Designing a nanobody against a TusA family sulfurtransferase

The surface covered by this nanobody consists of a helix, the loop leading into it and the neighboring strands of a sulfurtransferase TusA family protein from the Terrabacteria group. Aromatic side chains, prolines and leucines lie there among charged residues. All structures here are models, and computation, not measurement, decides whether a change strengthens binding, weakens it or leaves it alone.

The target sequence, which may be one domain of the protein, is: MTGPSAPAAVLDNRSAPCAIGLIRAAERVRALAPGQELEVLSRDRFAPYEVPLWAERDGHALLAQERTGLWPRRYWRFRIRRG

The starting nanobody is: QVQLQESGGGLVQAGGSLRLSCAASGNILSIRHEGWYRQAPGKERELVAGIDSDGDTVYADSVKGRFTISRDNAKNTVYLQMNSLKPEDTAVYYCAVVGRSRSSGGIWRKYWGQGTQVTVSS

Co-folded model of the target and the binder:
């Protein structure tokens, strides 16, 4: 019953700078119910450091973080559970 | 469980240097990103420097050219060399990692150290 599930929302920040992407993530996660998941996509080199910091600061959980996509257009994928 | 221990903080005069260390211990399966963050009184915690598993580094603009992050993989230890320190560098410095452990069931999680105070006097 607890296998991988699709996130409730996907936010594609791959064309946004990290600061703008975090504003968008905060807005989008507020539309979710606690326990629901937001997937955030980013290419910003600061994202692996800033997305987890933002999530913890705002009371959310980082469930997964991975580098994916094909070279040279690799990107980060984060799964965040609203707290 | 993963534990992080910072050391190397203290009081230093402006223009001086300090070297922070962060040793990771516990049942660590892998570490992906290691970083130093800092929090001054009344301010939000901010990224100072980061290093990934490929050795690629990032730095906040305010510390570029003065701070250097490095890693000793054999010791599971990350360092922050801080040169040309300024009073505005005064903060509690935290190390953090995004990693996996047996106790996390192999799930990537962020782990924080307890912090070490750095005070730069004029």
């Amino acid at each position: 019953m607890t296998g991988p599930s699709a996130p409730a929302a996907v936010l594609d920040n791959r064309s946004a700078p990290c600061a703008i992407g975090l504003i968008r993530a905060a807005e989008r996660v507020r539309a979710l119910a606690p326990g629901q998941e937001l997937e955030v996509l980013s290419r910003d080199r600061f994202a692996p450091y800033e997305v987890p910091l933002w999530a913890e600061r705002d009371g959310h959980a980082l469930l997964a973080q991975e580098r994916t996509g094909l070279w040279p257009r690799r990107y980060w994928r984060f799964r965040i559970r609203r707290g | 469980q993963v534990q992080l221990q910072e050391s190397g903080g203290g009081l230093v005069q402006a223009g001086g240097s300090l070297r922070l260390s962060c040793a990771a211990s516990g049942n660590i399966l892998s570490i992906r990103h290691e970083g130093w963050y800092r929090q001054a009184p009344g301010k939000e915690r901010e990224l100072v420097a980061g290093i990934d598993s490929d050795g690629d580094t990032v730095y906040a603009d305010s510390v570029k050219g003065r701070f250097t992050i490095s890693r000793d993989n054999a010791k599971n230890t990350v360092y922050l060399q801080m040169n040309s320190l300024k009073p505005e560098d005064t903060a509690v410095y935290y190390c953090a990692v995004v990693g996996r452990s047996r106790s996390s069931g192999g799930i990537w999680r962020k782990y924080w150290g307890q912090g070490t105070q750095v005070t730069v006097s004029s």

Residues are numbered sequentially along each chain, not by an antibody scheme. Changes are always in the binder, and each candidate is made from the best design so far and compared with it.

At the start, the target's Tyr49 is surrounded by binder residues: His33 of CDR1, Leu47 of the framework and Val58 of CDR2 lie against it, while the backbones of Ile51 and Asp52 hydrogen bond to it. Farther along the helix, the binder's framework Trp112 meets the target's Leu53 and Glu56, and framework Glu44 forms a salt bridge with the target's Arg57.

The first candidate is G50P/D56G. Both CDR2 residues, Gly50 and Asp56, only graze the target's Tyr49. Predicted binding is much weaker, and the model cannot place the binder reliably. Proline restricts the backbone and glycine loosens it, so either could disturb the segment that hydrogen bonds to Tyr49.

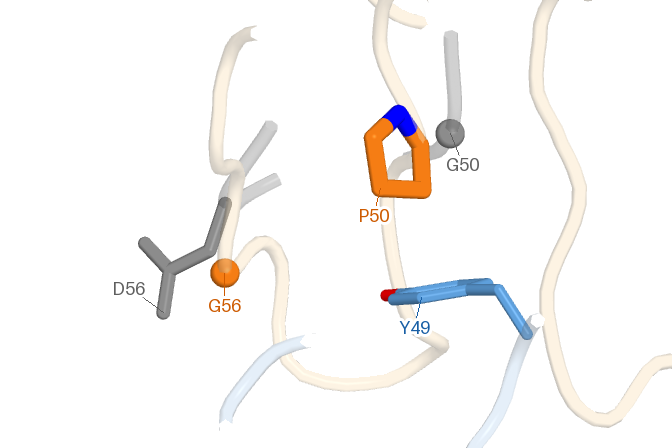
G50P/D56G near the target's Tyr49, with old side chains in gray, new ones in orange and target residues in blue. Throughout, dashed lines are the polar contacts of just the one model drawn; only those that persist from model to model count as bonds in the text.

E34I/G50E/K110R changes all three CDRs. Glu34 and Gly50 have marginal contact with the target's Tyr49, and Lys110 rests on its Pro52. This candidate comes out far behind in the prediction, with no dependable binding arrangement. Arginine keeps the charge of lysine, so the other two changes seem likelier causes, though their effects cannot be separated.

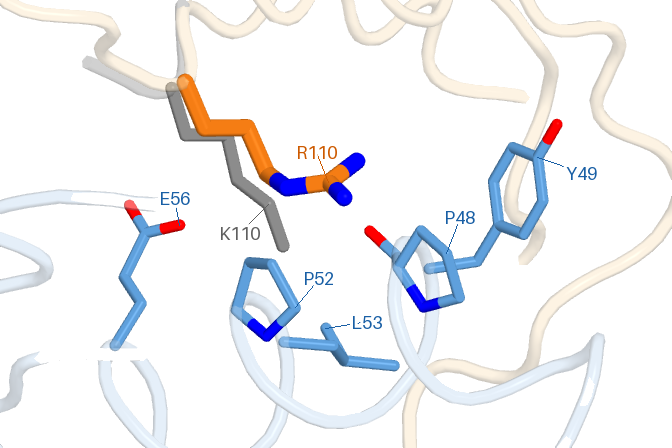
K110R laid onto the earlier design's pose, with the target's Pro48, Tyr49, Pro52, Leu53 and Glu56.

H33Y/E34L alters adjacent CDR1 residues. His33 contacts the target's Pro48, Tyr49 and Trp76 and hydrogen bonds to its Gln65, while Glu34 just reaches Tyr49. Predicted affinity decreases, and the position of the binder becomes uncertain. Tyrosine may be too long for the histidine's site, or the loss of Glu34 may matter.

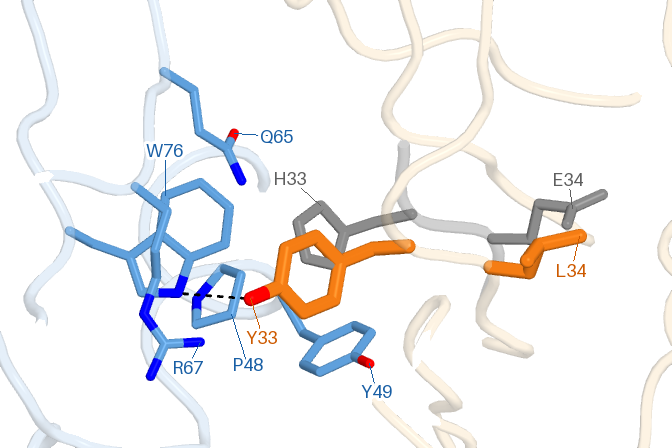
H33Y/E34L with the target's Pro48, Tyr49, Gln65, Arg67 and Trp76.

In V58E/I107V, the original Val58 sits against the target's Arg45, Phe46 and Tyr49, and Ile107 of CDR3 brushes its Leu63. The candidate underperforms badly in silico and yields no trustworthy complex. Placing a carboxylate against two aromatic rings probably costs more than trimming a peripheral isoleucine, even with Arg45 nearby.

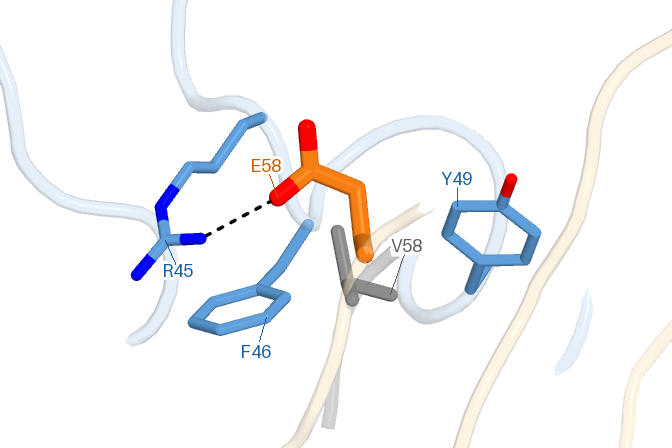
V58E with the target's Arg45, Phe46 and Tyr49.

G50Y/T57S pairs Gly50, at the fringe of the target's Tyr49, with Thr57, whose backbone hydrogen bonds to the target's Arg45. Predicted affinity decreases sharply, and no clear binding mode emerges. Serine can offer the same backbone bond, so suspicion falls on the ring introduced where there was no side chain.

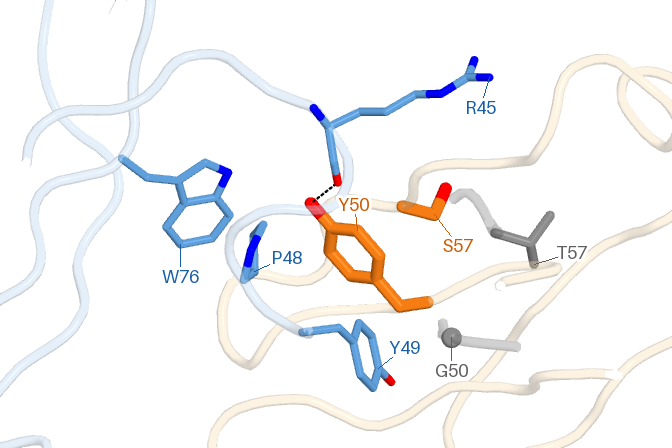
G50Y/T57S with the target's Arg45, Pro48, Tyr49 and Trp76.

E34V/G50P/Y59F involves three light contacts: Glu34 and Gly50 with the target's Tyr49, and Tyr59 of CDR2 with its Phe46. The prediction puts this candidate far behind, again without a reliable placement. Every candidate that replaces Gly50 has so far lost heavily, but always with other changes alongside.

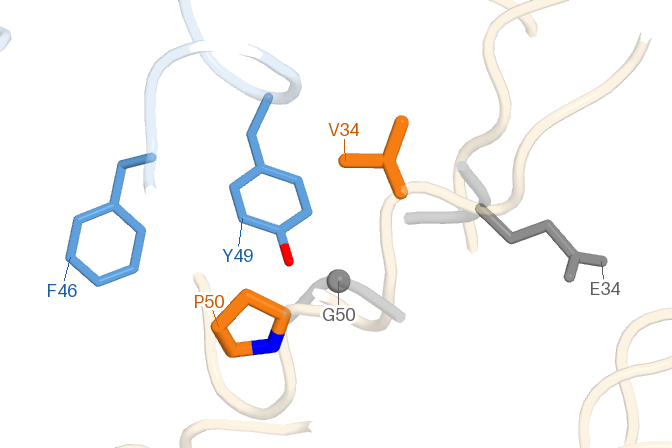
G50P and E34V with the target's Phe46 and Tyr49.

G50S changes only the glycine that skims the target's Tyr49. Predicted binding is far weaker, and the model finds no convincing complex. Here the loss belongs to position 50 alone. Glycine probably leaves room for Tyr49 to approach the CDR2 backbone, or permits a backbone shape that other residues disfavor. A residue can matter greatly while making almost no contact.

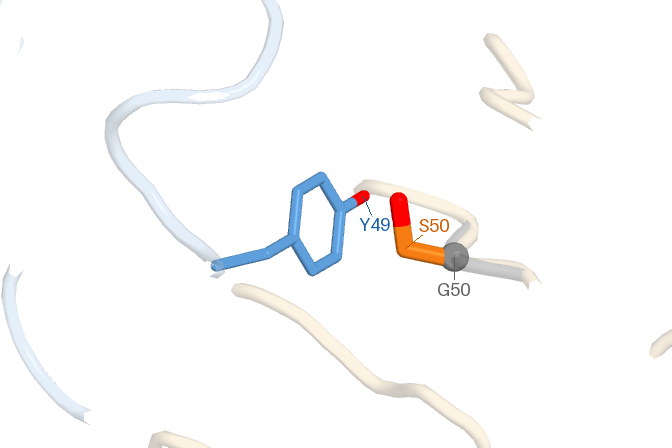
G50S laid onto the earlier design's pose, beside the target's Tyr49.

K110I replaces the CDR3 lysine that lies on the target's Pro52. It comes out ahead in the prediction and is carried forward. Ile110 keeps the Pro52 contact, although the binder's His33 loses its hydrogen bond to the target's Gln65. A branched hydrocarbon probably suits the nonpolar proline ring better than a flexible, charged side chain does.

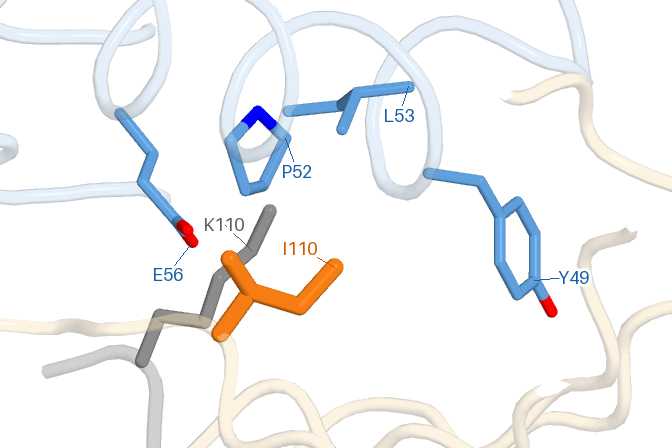
K110I with the target's Tyr49, Pro52, Leu53 and Glu56.

D52F/T57W puts two aromatic residues into CDR2. In the best design so far, Asp52 has only slight contact with the target's Tyr49, and the Thr57 backbone bonds to its Arg45. Predicted affinity decreases. Phe52 reaches the target's Pro48, Tyr49 and Trp76, Trp57 keeps the backbone bond, and CDR1 gains hydrogen bonds to the target backbone. However, the binder's His33 loses contact with Trp76, and its Trp108 with Gln65. The added bulk may displace existing contacts as it makes new ones.

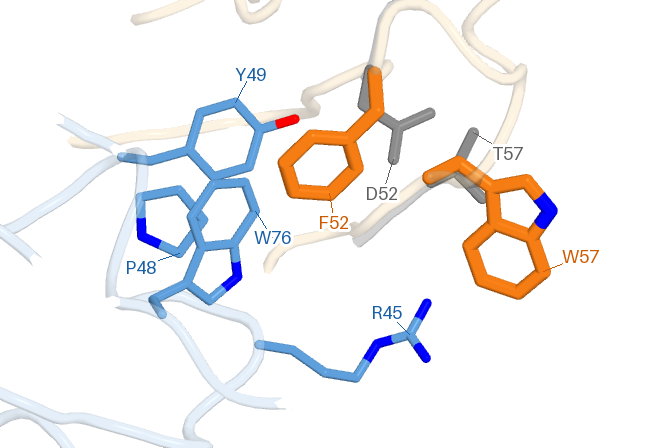
D52F/T57W with the target's Arg45, Pro48, Tyr49 and Trp76.

D52S/I110H changes the same aspartate near the target's Tyr49, along with the isoleucine on its Pro52. The candidate underperforms in silico. Ser52 remains marginal, while His110 touches Pro52 and Leu53 and bonds through its backbone to the target's Glu56. Elsewhere, the binder's Arg32 parts from Trp76 and its Trp108 from Gln65. A more polar residue may suit Pro52 less well, but the loss of Asp52 could also contribute.

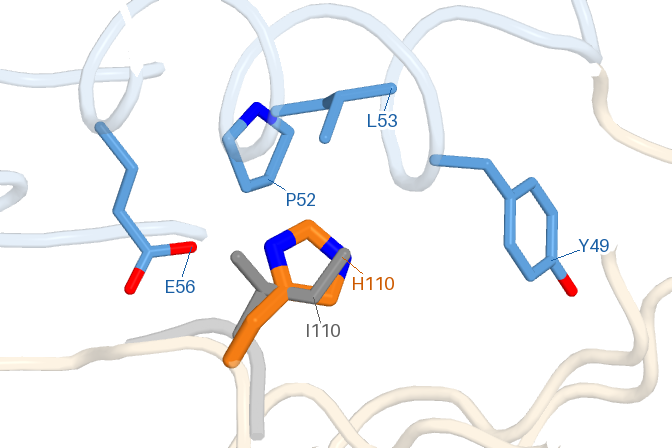
I110H with the target's Tyr49, Pro52, Leu53 and Glu56.

V98L/S101E lies within CDR3, where Val98 touches the target's Pro52 and Ser101 has no lasting contact. Predicted binding is stronger, and both changes are kept. Leu98 spans the target's Pro52 and Leu62, while Glu101 makes no steady contact. The binder's Arg32 and His33 trade contact with Trp76 for hydrogen bonds to the target backbone, and its Tyr37 loses a bond to the backbone of Tyr49. Fuller nonpolar contact at position 98 is a plausible explanation, though that change is not tested alone.

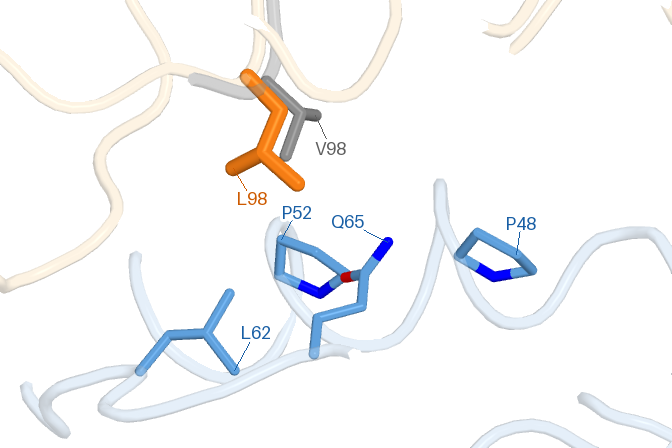
V98L with the target's Pro48, Pro52, Leu62 and Gln65.

Y59V/R102D replaces Tyr59, which grazes the target's Phe46, and Arg102, a CDR3 residue with no stable contact. The candidate outperforms the best design so far in silico and takes its place. Val59 only skirts the target's Arg45 and Phe46, and Asp102 forms no stable contact either. The contacts do not explain the gain.

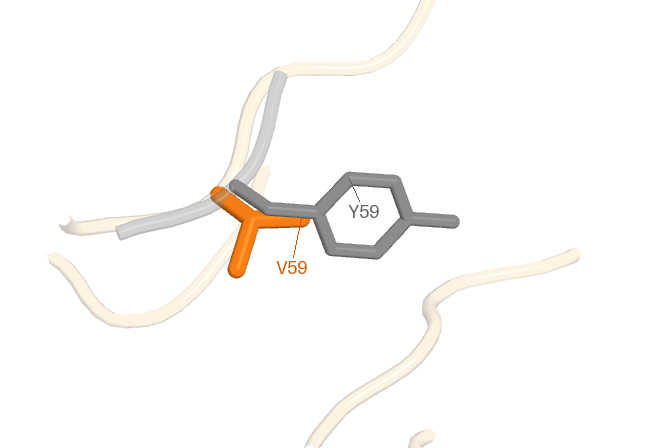
Y59V, with no target residue close enough to be drawn.

I31D/L98I/R109K changes Leu98, which lies on the target's Pro52 and Leu62, and two residues without steady contacts, Ile31 in CDR1 and Arg109 in CDR3. Predicted affinity increases, and all three changes are carried forward. Ile98 now contacts Tyr49 and Pro52, while Asp31 and Lys109 still do not engage the target. The binder's His33 regains Trp76, its Tyr37 again bonds to the Tyr49 backbone, and its Ile107 settles against Leu63, although the CDR1 bonds to the target backbone disappear. Isoleucine may fit the helix better, but the credit belongs to the set.

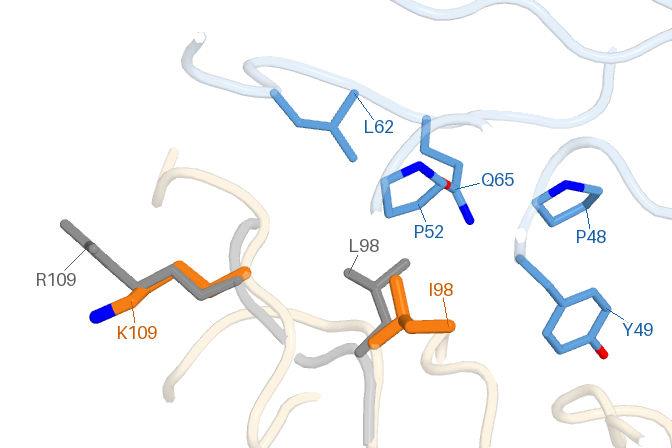
L98I and R109K with the target's Pro48, Tyr49, Pro52, Leu62 and Gln65.

H33L replaces a histidine that at this stage touches the target's Pro48, Tyr49 and Trp76 and hydrogen bonds to its Gln65. Predicted binding is essentially unchanged, and the histidine stays. Leu33 retains only the Pro48 and Tyr49 contacts. This suggests that covering those residues is the main role of the position, or that better nonpolar contact offsets what is lost.

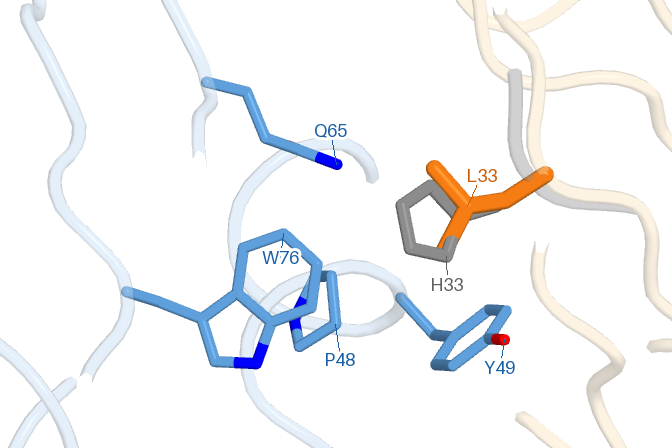
H33L with the target's Pro48, Tyr49, Gln65 and Trp76.

I98W/I110R changes two isoleucines: Ile98 against the target's Tyr49 and Pro52, and Ile110 against its Pro52 and Leu53. The candidate comes out behind in the prediction. Trp98 touches Tyr49 and hydrogen bonds to the Pro48 backbone, and Arg110 keeps Pro52 and forms a salt bridge with Glu56. Meanwhile, the binder's Trp108 loses its side-chain contact and backbone pairing with the target's Leu62, and takes over Leu63 from Ile107. The new polar bonds apparently do not repay this shift of CDR3.

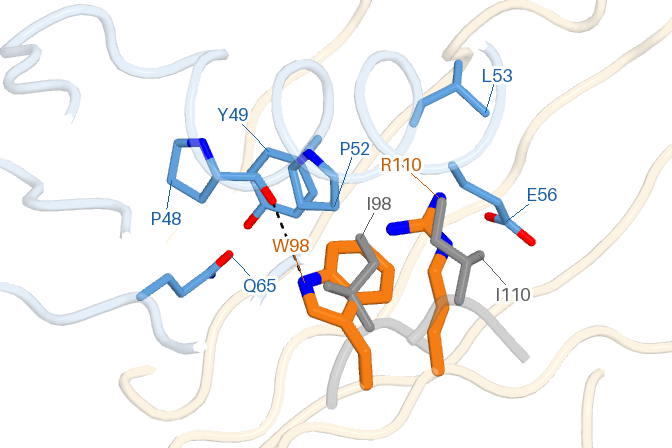
I98W/I110R with the target's Pro48, Tyr49, Pro52, Leu53, Glu56 and Gln65.

H33P/I98N/I110R changes the same isoleucines around the target's Pro52, together with His33 beside its Pro48, Tyr49, Gln65 and Trp76. Predicted binding is weaker. Pro33 keeps only Pro48 and Tyr49, Asn98 touches Pro52 and bonds to the Pro48 backbone, and Arg110 bonds to the Tyr49 backbone and pairs with Glu56. The binder's Asp52 even gains a salt bridge to the target's Arg67. Yet Ile107 again leaves Leu63, and the Trp108 backbone again separates from Leu62, suggesting that nonpolar fit and backbone pairing are worth more here than extra salt bridges.

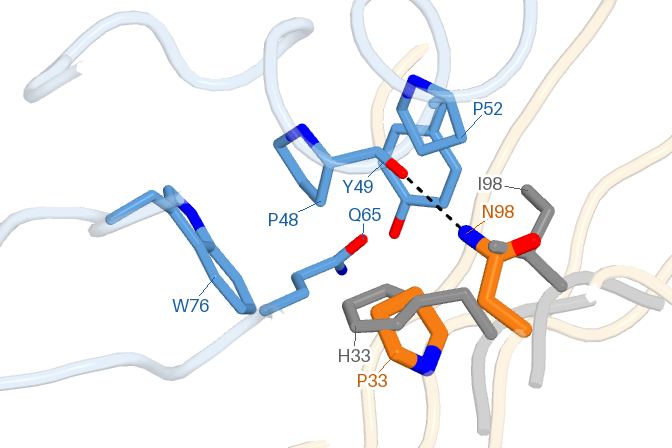
H33P and I98N with the target's Pro48, Tyr49, Pro52, Gln65 and Trp76.

G50L/W108L combines the glycine beside the target's Tyr49 with Trp108, which pairs backbone to backbone with the target's Leu62 and covers Leu62, Ala64 and Gln65. Predicted affinity falls steeply, and the binder cannot be placed with confidence. Leucine offers the strand less surface than tryptophan, but replacing Gly50 could account for the loss by itself.

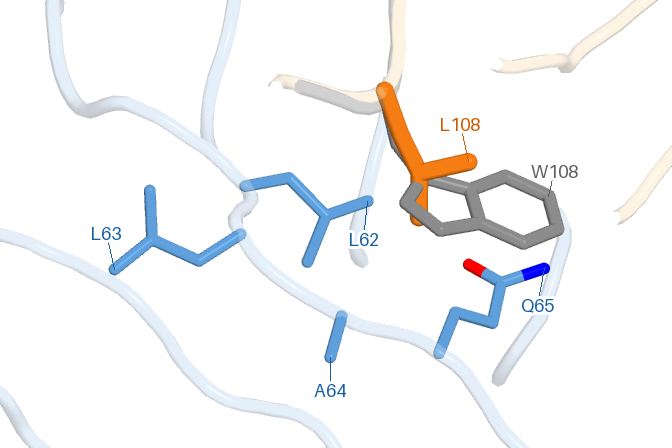
W108L with the target's Leu62, Leu63, Ala64 and Gln65.

G50N/T57H changes Gly50, next to the target's Tyr49, and Thr57, whose backbone bonds to its Arg45. The candidate underperforms in silico. His57 preserves the backbone bond and Asn50 lies against Tyr49, but the binder's Ile51 and Asp52 lose their backbone bonds to that tyrosine, and its His33 loses Trp76. This fits the idea that a side chain at position 50 keeps Tyr49 from the CDR2 backbone, although it does not explain why this candidate suffers less than the one with serine.

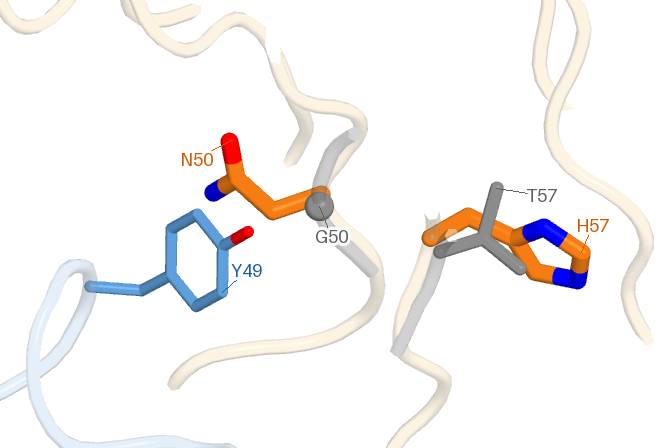
T57H and G50N with the target's Tyr49.

The best design overall is the one reached with I31D/L98I/R109K. Relative to the start it carries I31D/Y59V/V98I/S101E/R102D/R109K/K110I, and it comes out far ahead in the prediction, with a confidently modelled interface.

Its sequence is: QVQLQESGGGLVQAGGSLRLSCAASGNILSDRHEGWYRQAPGKERELVAGIDSDGDTVVADSVKGRFTISRDNAKNTVYLQMNSLKPEDTAVYYCAVIGREDSSGGIWKIYWGQGTQVTVSS

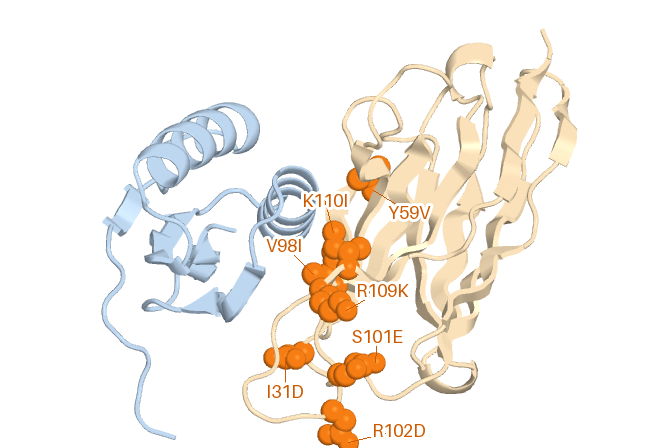
The final complex, with the target in pale blue, the binder in pale orange and side chains that differ from the start as orange spheres.

On this target, the predictions favor a binder that encloses Tyr49 closely. That means glycine at binder position 50, backbone hydrogen bonds from positions 51 and 52, and nonpolar side chains at 47 and 58 against the target's Phe46 and Tyr49. Histidine and leucine serve about equally at binder position 33, covering Pro48 and Tyr49.

Over the target's Pro52, the predictions favor medium-sized aliphatic residues, with isoleucine at binder positions 98 and 110 in the best design. That design also sets Ile107 and Trp108 along the target strand from Leu62 to Gln65, and uses framework Tyr37, Glu44 and Trp112 to hold the helix through Leu53, Glu56 and Arg57, though these framework residues were never varied. Acidic residues at binder positions 31, 101 and 102 accompany predicted gains without a clear structural reason.

The predictions argue most firmly against any side chain at binder position 50. With less certainty, because the changes came in groups, they also disfavor a charge at 58, large aromatics at 52 and 57, and bulky or polar replacements at 98 and 110 that add hydrogen bonds or salt bridges while pulling CDR3 from the target strand.